# Substitutions in a nanobody against an autophagy-related protein

The starting design was a 125-residue nanobody (VHH) that lay across strands, a helix and nearby loops of its target, a eukaryotic autophagy-related protein.

Target sequence: MAKSSFKQEHDLEKRRAEASRIREKYTDRIPVIVEKAERSDIPNIDKKKYLVPADLTVGQFVYVIRKRIKLSAEKAIFIFVDNVLPPTGAIMSSIYDEKKDEDGFLYVTYSGENTFGDLNLV

Starting nanobody: QVQLVETGGGLVQPGGSLRLSCTASGFTISNHIMNWVRQAPGKGLEWLSGIIGSGGITYYADSVKGRFTISRDNAKNTLYLQMNSLQPDDTAVYFCAKKEITLSGDIISPKFDIWGQGTQVTVSS

In silico complex, binder last:
């Protein structure tokens, strides 16, 4: 996992304790860390940690991120989990169950750019 | 004064089509998550479809996928539901609703905060 500032700022024991505390107190939510992709020009997010309802879709979560970074309506945003673009209809708790980190957080990066590996020849 | 007003309901035969409209006043639908929800006689609310923001990301309940299409006209501040292949069990009052997603501290909380009055759709031979 490259260069998560959240992981750099907090050691594993503290992150694991925090994720566990969140899951115990908010049983219908998942703990998610949102960070900007390293080489994207998209605006920075001022808040990294979110307690996301289990049934929220990826698309609805993208809506939250767009509002937080004040991204204008015409600009694109993409989110990635393990460098993979999840479907917009996917349920955040399903992604969490499959892709959560060892510390108990789901790590999400956002970018204004899609990857070249995702280029469809249309 | 924020308001949603549904129109376009009515009586239709099985297999028929209807298009519902929902006009917003007091806010701009393109900045929000807009939804269609129905309530059949004697039943609870059933979420049908949603559309998010300027990207036009759309979602459908399994019960209506392939038959219903959500869309919007931002210039008219109007949400639509095109309903095809209607069957008697689609009979219900149809509402449009705005979903707000609030953030308090770290906590994301979705809530339907503005509802229309509803429009009746009756599918009967």
């Amino acid at each position: 996992m490259a260069k998560s500032s959240f992981k750099q700022e907090h050691d594993l024991e503290k992150r694991r304790a925090e994720a566990s505390r969140i899951r115990e107190k908010y049983t219908d939510r998942i703990p998610v860390i949102v960070e900007k992709a390293e080489r994207s020009d998209i605006p920075n997010i001022d808040k990294k940690k979110y307690l996301v309802p289990a049934d929220l879709t990826v698309g609805q979560f993208v809506y939250v991120i767009r509002k937080r970074i004040k991204l204008s309506a015409e600009k694109a945003i993409f989110i990635f989990v393990d460098n993979v673009l999840p479907p917009t209809g996917a349920i955040m708790s399903s992604i969490y169950d499959e892709k959560k980190d060892e510390d108990g957080f789901l790590y999400v990066t956002y970018s204004g750019e899609n990857t070249f590996g995702d280029l469809n020849l249309v | 004064q924020v308001q949603l007003v549904e129109t376009g309901g009515g009586l239709v035969q099985p297999g028929g089509s209807l298009r519902l409209s929902c006009t917003a006043s007091g806010f701009t639908i393109s900045n929000h998550i807009m939804n269609w929800v129905r309530q059949a006689p004697g039943k609870g609310l059933e979420w049908l479809s949603g559309i998010i923001g300027s990207g036009g990301i759309t979602y459908y309940a399994d019960s209506v996928k392939g038959r219903f299409t959500i869309s919007r006209d931002n210039a008219k501040n109007t949400l639509y539901l095109q309903m095809n292949s209607l069957q008697p069990d689609d009979t219900a009052v149809y509402f449009c609703a705005k979903k707000e997603i609030t953030l308090s501290g770290d906590i994301i909380s979705p809530k339907f905060d503005i509802w229309g009055q509803g429009t009746q759709v009756t599918v009967s031979s």

Residues are numbered sequentially along each chain, not by an antibody scheme. Every structure and binding outcome here is a prediction, with no experimental measurement behind it.

The binder's CDR3 ran alongside a target strand, with D106 and I108 hydrogen-bonded to target L51, backbone to backbone. The I108 side chain sat among target Y50, P53, F61 and V64. Binder I33 in CDR1 and I52 in CDR2 met the helix at target Y63, and other CDR2 residues reached the target loops around A73 and T88. Each candidate was built on the current lead, the best design so far, and compared with it.

## 1. S54P

Binder S54, in CDR2, formed a hydrogen bond to the backbone of target A73. With proline there, predicted binding was improved, and this candidate became the current lead. P54 rested against target R66 and A73, while binder G105 lost its backbone hydrogen bond to target K47. Nonpolar contact may have suited this spot better than an exposed hydrogen bond, for which water competes.

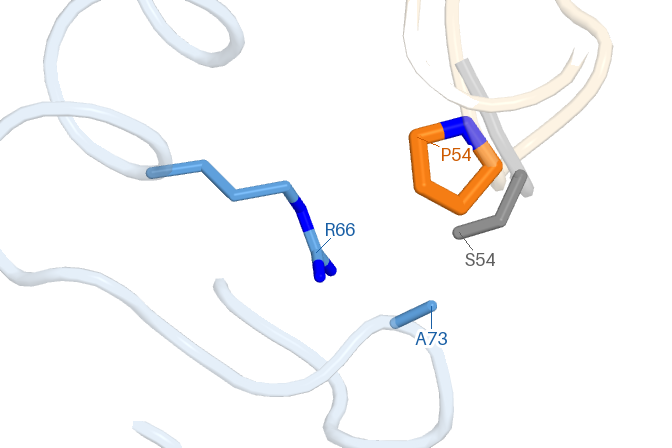
S54P beside target R66 and A73, with the old side chain gray, the new one orange and target residues blue. Throughout, dashed lines are the polar contacts of just the one model drawn; the discussion ignores those that don't recur across predictions.

## 2. D106L

In CDR3, binder D106 formed salt bridges with target K47 and K49, besides pairing with L51. Leucine was predicted to destabilize the complex. It kept the backbone bond and touched target K49 and L51, but the salt bridges were gone. A negative charge beside these lysines was probably worth more than added hydrophobic surface.

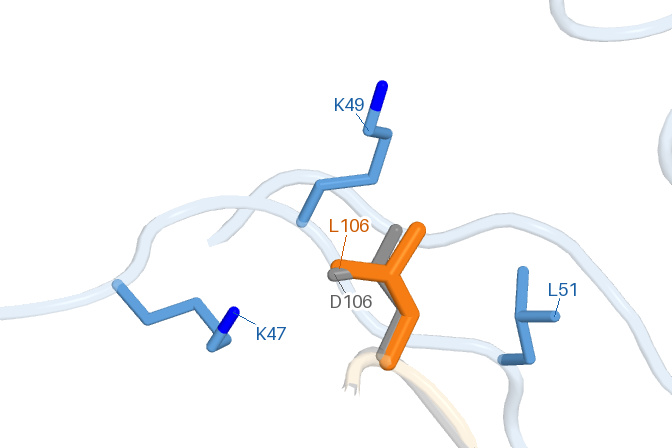
D106L with target K47, K49 and L51.

## 3. I57M/P110L

Binder I57, in CDR2, leaned on target T88, and P110, in CDR3, on target P53. The modelled interface deteriorated sharply when both were replaced. M57 still met T88, and L110 reached target L56 as well as P53. However, binder E100 lost its salt bridge to target K67, and binder L103 and D106 no longer nestled against target K47. The larger leucine may have displaced CDR3, although the substitutions were not separated.

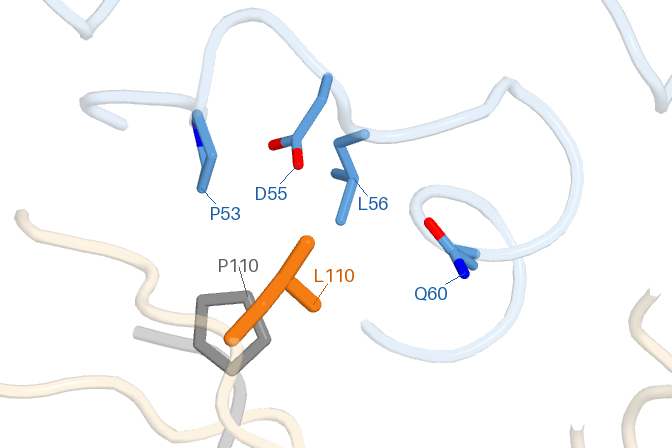
P110L with target P53, D55, L56 and Q60.

## 4. H32Y/I52H

Binder H32, in CDR1, only grazed target Y63, whereas I52 covered G59, Q60 and Y63 on the target helix. The pair was computed to be unfavorable. Y32 remained peripheral, and H52 gained a hydrogen bond to the backbone of target G59 but lost Q60. A polar ring may have fitted the helix less well than isoleucine, though Y32 could also have contributed.

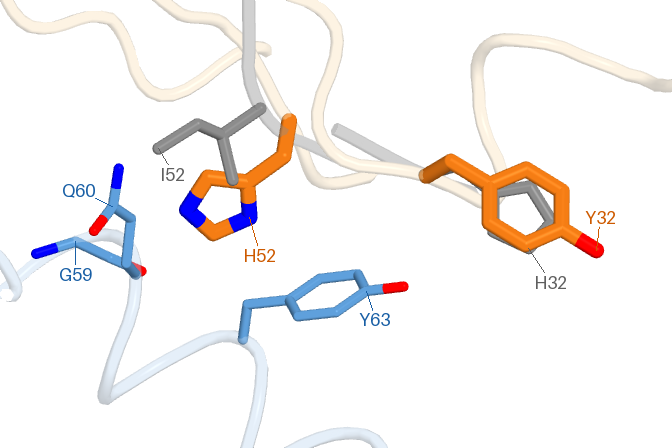
I52H and H32Y with target G59, Q60 and Y63.

## 5. I33L/P110L

This candidate changed binder I33, which lay against target Y63, and P110, which lay against target P53. Predicted binding was reduced. L33 only skimmed target Q60 and Y63, while L110 again touched P53 and L56. The same CDR3 contacts with target K47 and K67 disappeared as in candidate 3, suggesting that the shared P110L caused that disturbance.

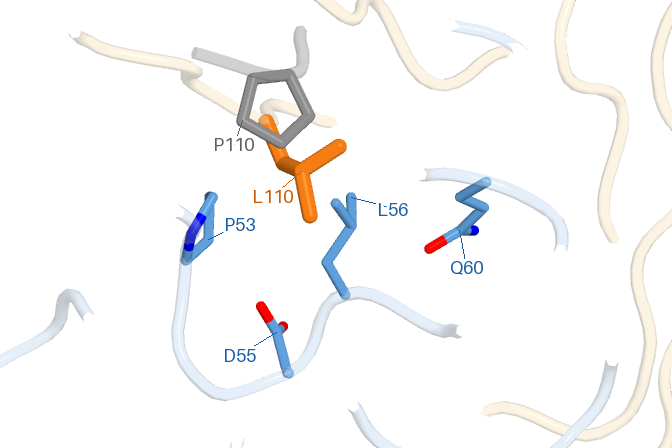
P110L among target P53, D55, L56 and Q60.

## 6. I57L/I107T

Binder I57 touched target T88, and I107, in CDR3, lay across target Y26, R29 and L51. Together the substitutions were predicted to destabilize the complex. L57 added contact with target V122, but T107 retained only R29, and binder L103 and D106 loosened from target K47. Threonine was plausibly too small and polar to cover the Y26 and L51 surface.

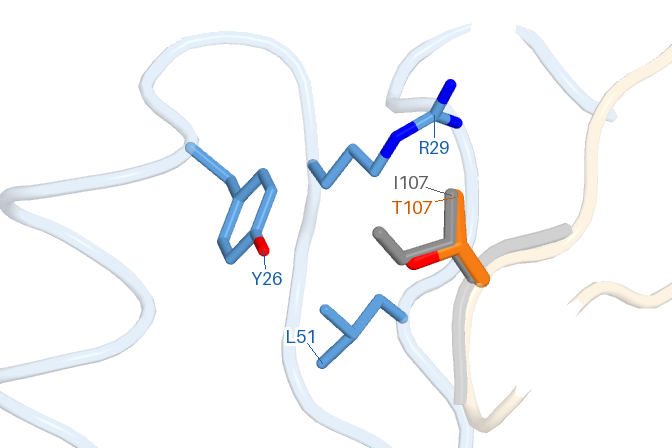
I107T with target Y26, R29 and L51.

## 7. I33H/I108V

In the current lead, binder I33 met target Y63, and I108 occupied the hollow formed by target Y50, P53 and F61. Predicted binding was greatly reduced. H33 touched target Q60 instead of Y63. V108 kept its backbone hydrogen bonds and lay along target Y50 through P53, but no longer reached F61. Either lost aromatic contact could have been costly, even with the backbone pairing intact.

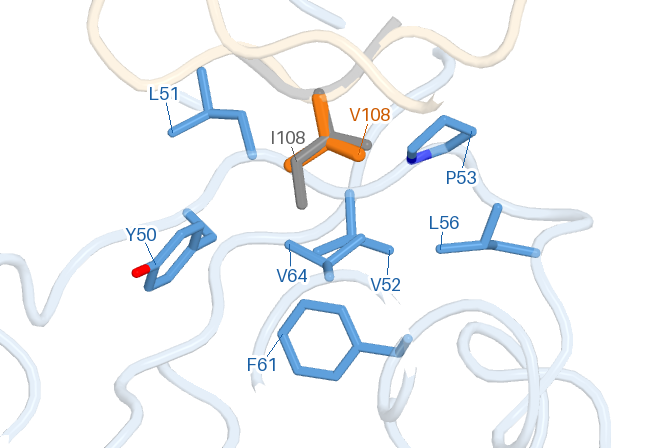
I108V with target Y50, L51, V52, P53, L56, F61 and V64.

## 8. P54M

Binder P54, which touched target R66 and A73, was exchanged for methionine. Predicted binding was essentially unchanged, so proline stayed. M54 contacted only A73, which suggests that neither the proline ring nor the R66 contact was essential as long as a nonpolar side chain met this loop.

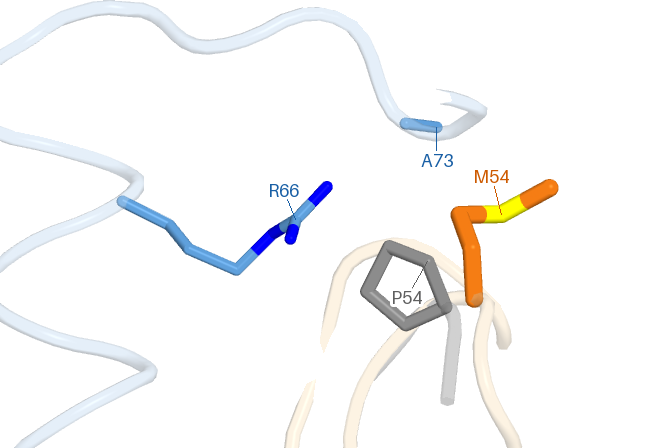
P54M with target R66 and A73.

## 9. H32N/P54S

Binder H32 sat at the fringe of target Y63, and P54 against target R66 and A73. With asparagine and serine in their places, the modelled interface deteriorated. N32 stayed marginal, and S54 recovered its hydrogen bond to the A73 backbone. This agreed with a nonpolar preference at position 54, although an effect of N32 could not be excluded.

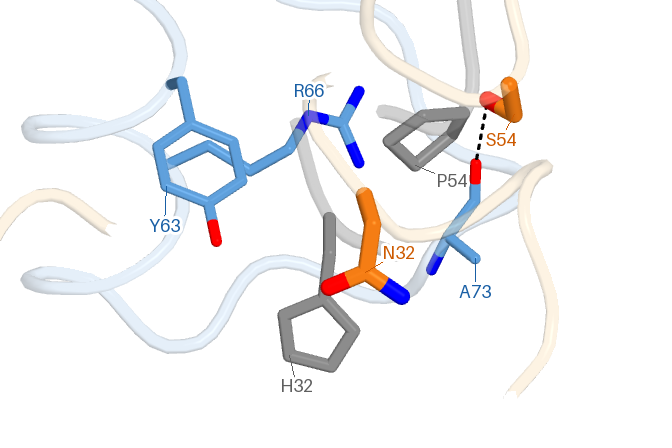
P54S and H32N with target Y63, R66 and A73.

## 10. I57M/Y59H

Both substitutions fell in CDR2. Binder I57 touched target T88, while Y59 lay against target T57 and G89 and hydrogen-bonded to the T88 backbone. The pair was computed to be favorable and joined S54P in the current lead. M57 kept the T88 contact, H59 only brushed the tyrosine's former partners, and binder I107 lost contact with target L51. These sparser contacts do not explain the gain.

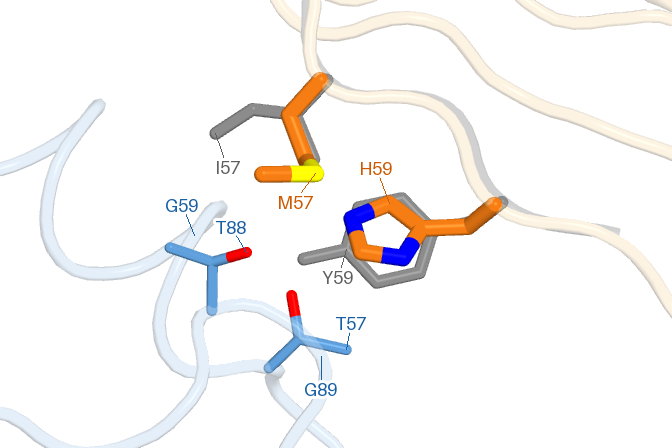
Y59H and I57M with target T57, G59, T88 and G89.

## 11. I33M

Binder I33, resting on target Y63, was now changed alone. Methionine reduced predicted binding. It touched both Q60 and Y63 of the target, and binder I107 regained target L51, but the salt bridge from binder E100 to target K67 was lost. That loss, or the cost of ordering a flexible side chain, may have outweighed the added contact.

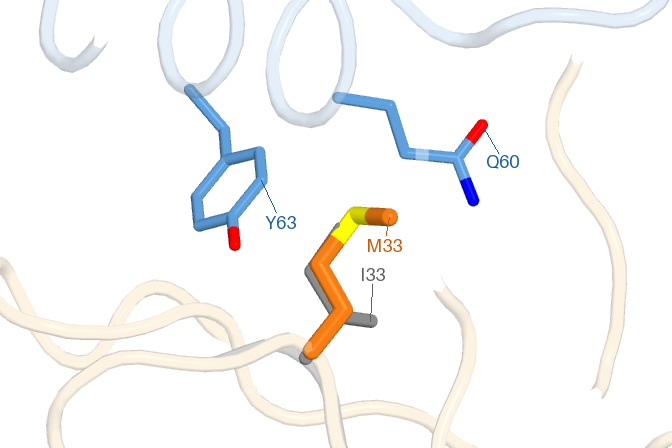
I33M with target Q60 and Y63.

## 12. G55Y/P110A

Binder G55, in CDR2, had no steady contact with the target, and P110 touched target P53. The modelled interface improved, and both substitutions were carried forward. Y55 lay against target Y63, R66 and A73, taking over the latter two from binder P54, while A110 only grazed target P53 and L56.

Nearby, binder framework residue W47 gained contact with target T57, binder H59 hydrogen-bonded to T57 and settled against T88, and binder I52 left target G59. Filling unused space with an aromatic ring is a likely explanation, but the small alanine may also have helped the binder settle.

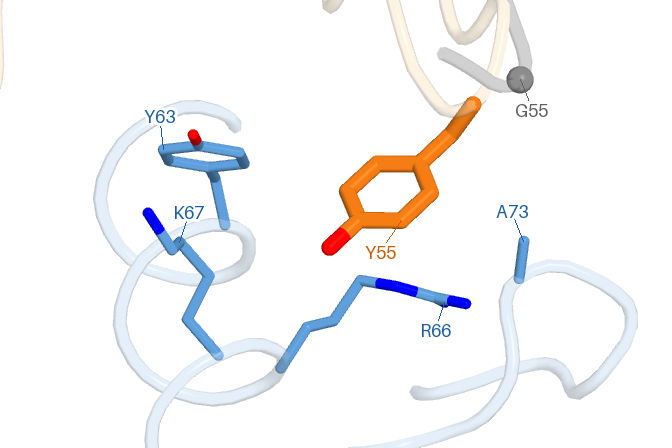
G55Y with target Y63, R66, K67 and A73, the old binder superimposed on the new pose.

## 13. Y55G/H59Y

This candidate restored two starting residues. Binder Y55 had covered target Y63, R66 and A73, and H59 had engaged target T57, T88 and G89. The reversal was predicted to destabilize the complex severely. G55 made no steady contact, and although Y59 hydrogen-bonded to target Q60, binder K99 lost its own bond to that residue. Binder W47 also left target T57. Removing the ring at 55 probably mattered, but its share could not be separated from that of H59Y.

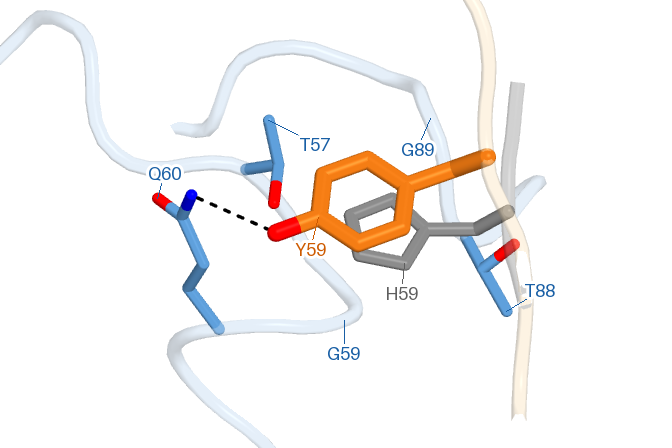
H59Y with target T57, G59, Q60, T88 and G89.

## 14. N35L/G105E

Binder N35, in CDR1, scarcely reached target Q60, and G105, in CDR3, scarcely reached target K47. The combination was computed to be unfavorable. Both new residues remained marginal, with no salt bridge from E105 to K47, and binder I108 added contact with target V52. The contacts offer no clear reason for the decline.

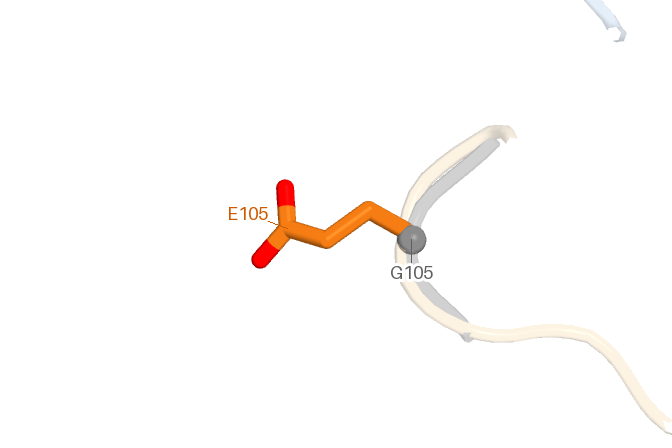
G105E, with no target residue near enough to be drawn.

## 15. M57H/H59T

Binder M57 now rested on target G59, while H59 hydrogen-bonded to target T57 and touched T88 and G89. Replacing both greatly reduced predicted binding. Binder H57 formed a hydrogen bond to target T88, but binder T59 only skimmed T88 and G89, and Y55 lost target Y63. Threonine may have been too short to stand in for histidine, with the disturbance spreading along CDR2.

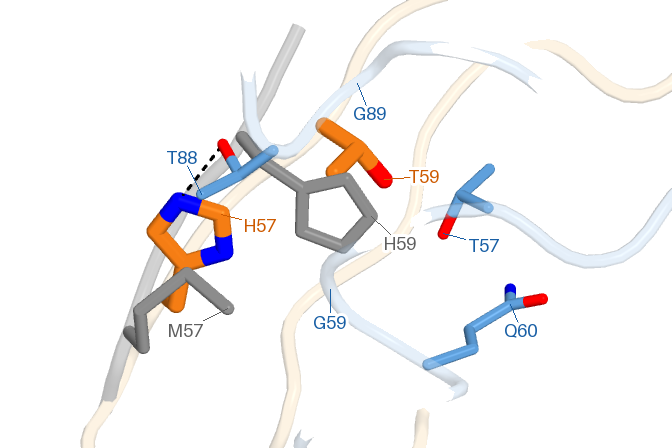
H59T and M57H with target T57, G59, Q60, T88 and G89.

## 16. Y55F

Binder Y55 contacted target Y63, R66 and A73, and phenylalanine removed only its hydroxyl. The modelled interface deteriorated. F55 kept R66 and A73 but lost Y63, even as binder M57 regained target T88 and D106 its salt bridge to target K47. No hydrogen bond to the target had been seen for the hydroxyl, so it may have helped by positioning the ring or suiting the polar surroundings.

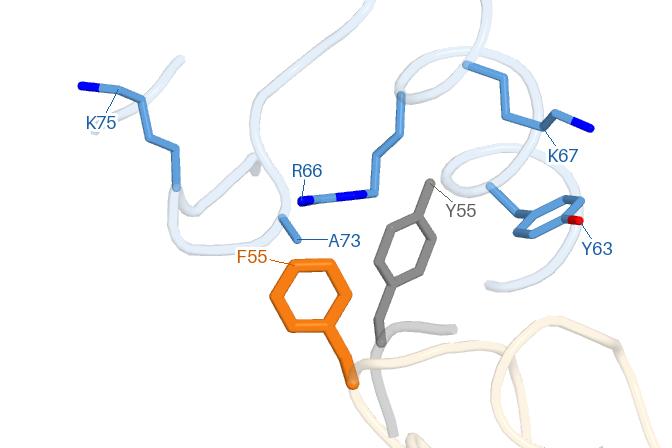
Y55F with target Y63, R66, K67, A73 and K75.

## 17. I52Y/L103H

Binder I52 touched target Y63, and L103, in CDR3, lay against target Y50 and R68. This pair was computed to be strongly unfavorable. Y52 hydrogen-bonded to the backbone of target G59 and Q60, but binder Y55 lost target Y63 and R66, and M57 lost G59. H103 hydrogen-bonded to R68 and gave up Y50. The bulky Y52 may have crowded its neighbors while H103 sacrificed hydrophobic contact.

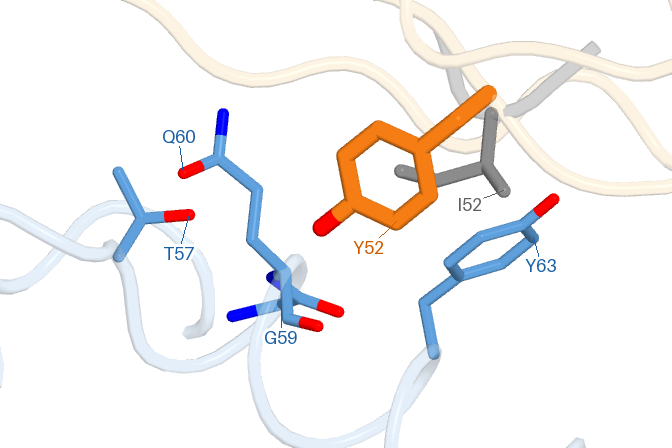
I52Y with target T57, G59, Q60 and Y63.

## 18. G105F

Binder G105 lay at the edge of the interface, in glancing contact with target K47. Phenylalanine left predicted binding about the same and was not kept. The ring also only grazed K47, so it presumably found little target surface to cover.

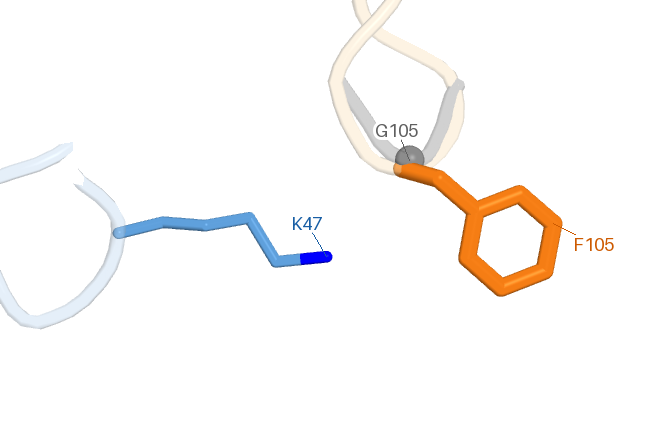
G105F with target K47.

## The best design and what the target wants

Candidate 12 was the best overall, carrying S54P/G55Y/I57M/Y59H/P110A. Its predicted binding was greatly improved over the start, and its interface was modelled with confidence.

Final nanobody: QVQLVETGGGLVQPGGSLRLSCTASGFTISNHIMNWVRQAPGKGLEWLSGIIGPYGMTHYADSVKGRFTISRDNAKNTLYLQMNSLQPDDTAVYFCAKKEITLSGDIISAKFDIWGQGTQVTVSS

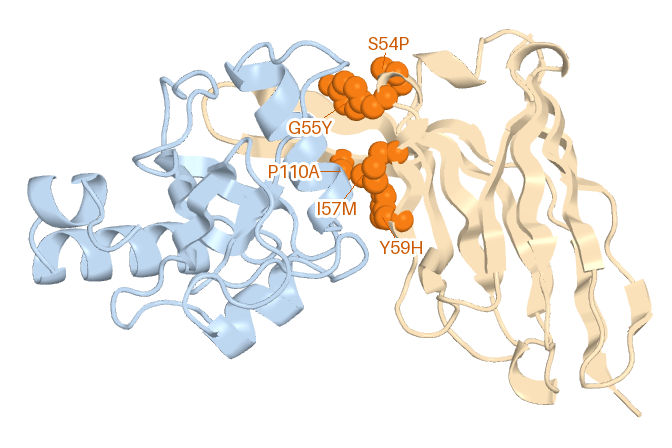
The whole final complex, with the target pale blue, the binder pale orange and side chains that differ from the start as orange spheres.

In CDR3, the predictions favor keeping the backbone paired with target L51 and an acidic residue at binder 106 beside target K49. They also favor hydrophobic side chains of sufficient reach: I108 in the target's Y50, P53, F61 and V64 hollow, I107 against target Y26 and L51, and L103 against target Y50. The evidence for those three came from paired substitutions. Binder K99 and S109 supplied hydrogen bonds to target Q60 and R29, respectively, but were never varied.

Around target Y63, the predictions favor isoleucine at binder 33 and 52, and tyrosine over phenylalanine at 55, where the ring also reached target R66 and A73. Proline or methionine suited position 54, at least before Y55 arrived. Binder M57 and H59 were favored as a pair, with H59 and framework W47 meeting target T57 and G89.

The predictions argue against removing the charge at binder 106 or placing methionine at 33. Less directly, they disfavor shortening 107 or 108, polar rings at 33, 52 or 103, threonine at 59, and leucine at 110, where alanine was accommodated. Bulk at 105 brought no predicted benefit. New hydrogen bonds repeatedly failed to rescue candidates that lost close nonpolar contact, so the predictions favor preserving that fit while reaching unused surface nearby.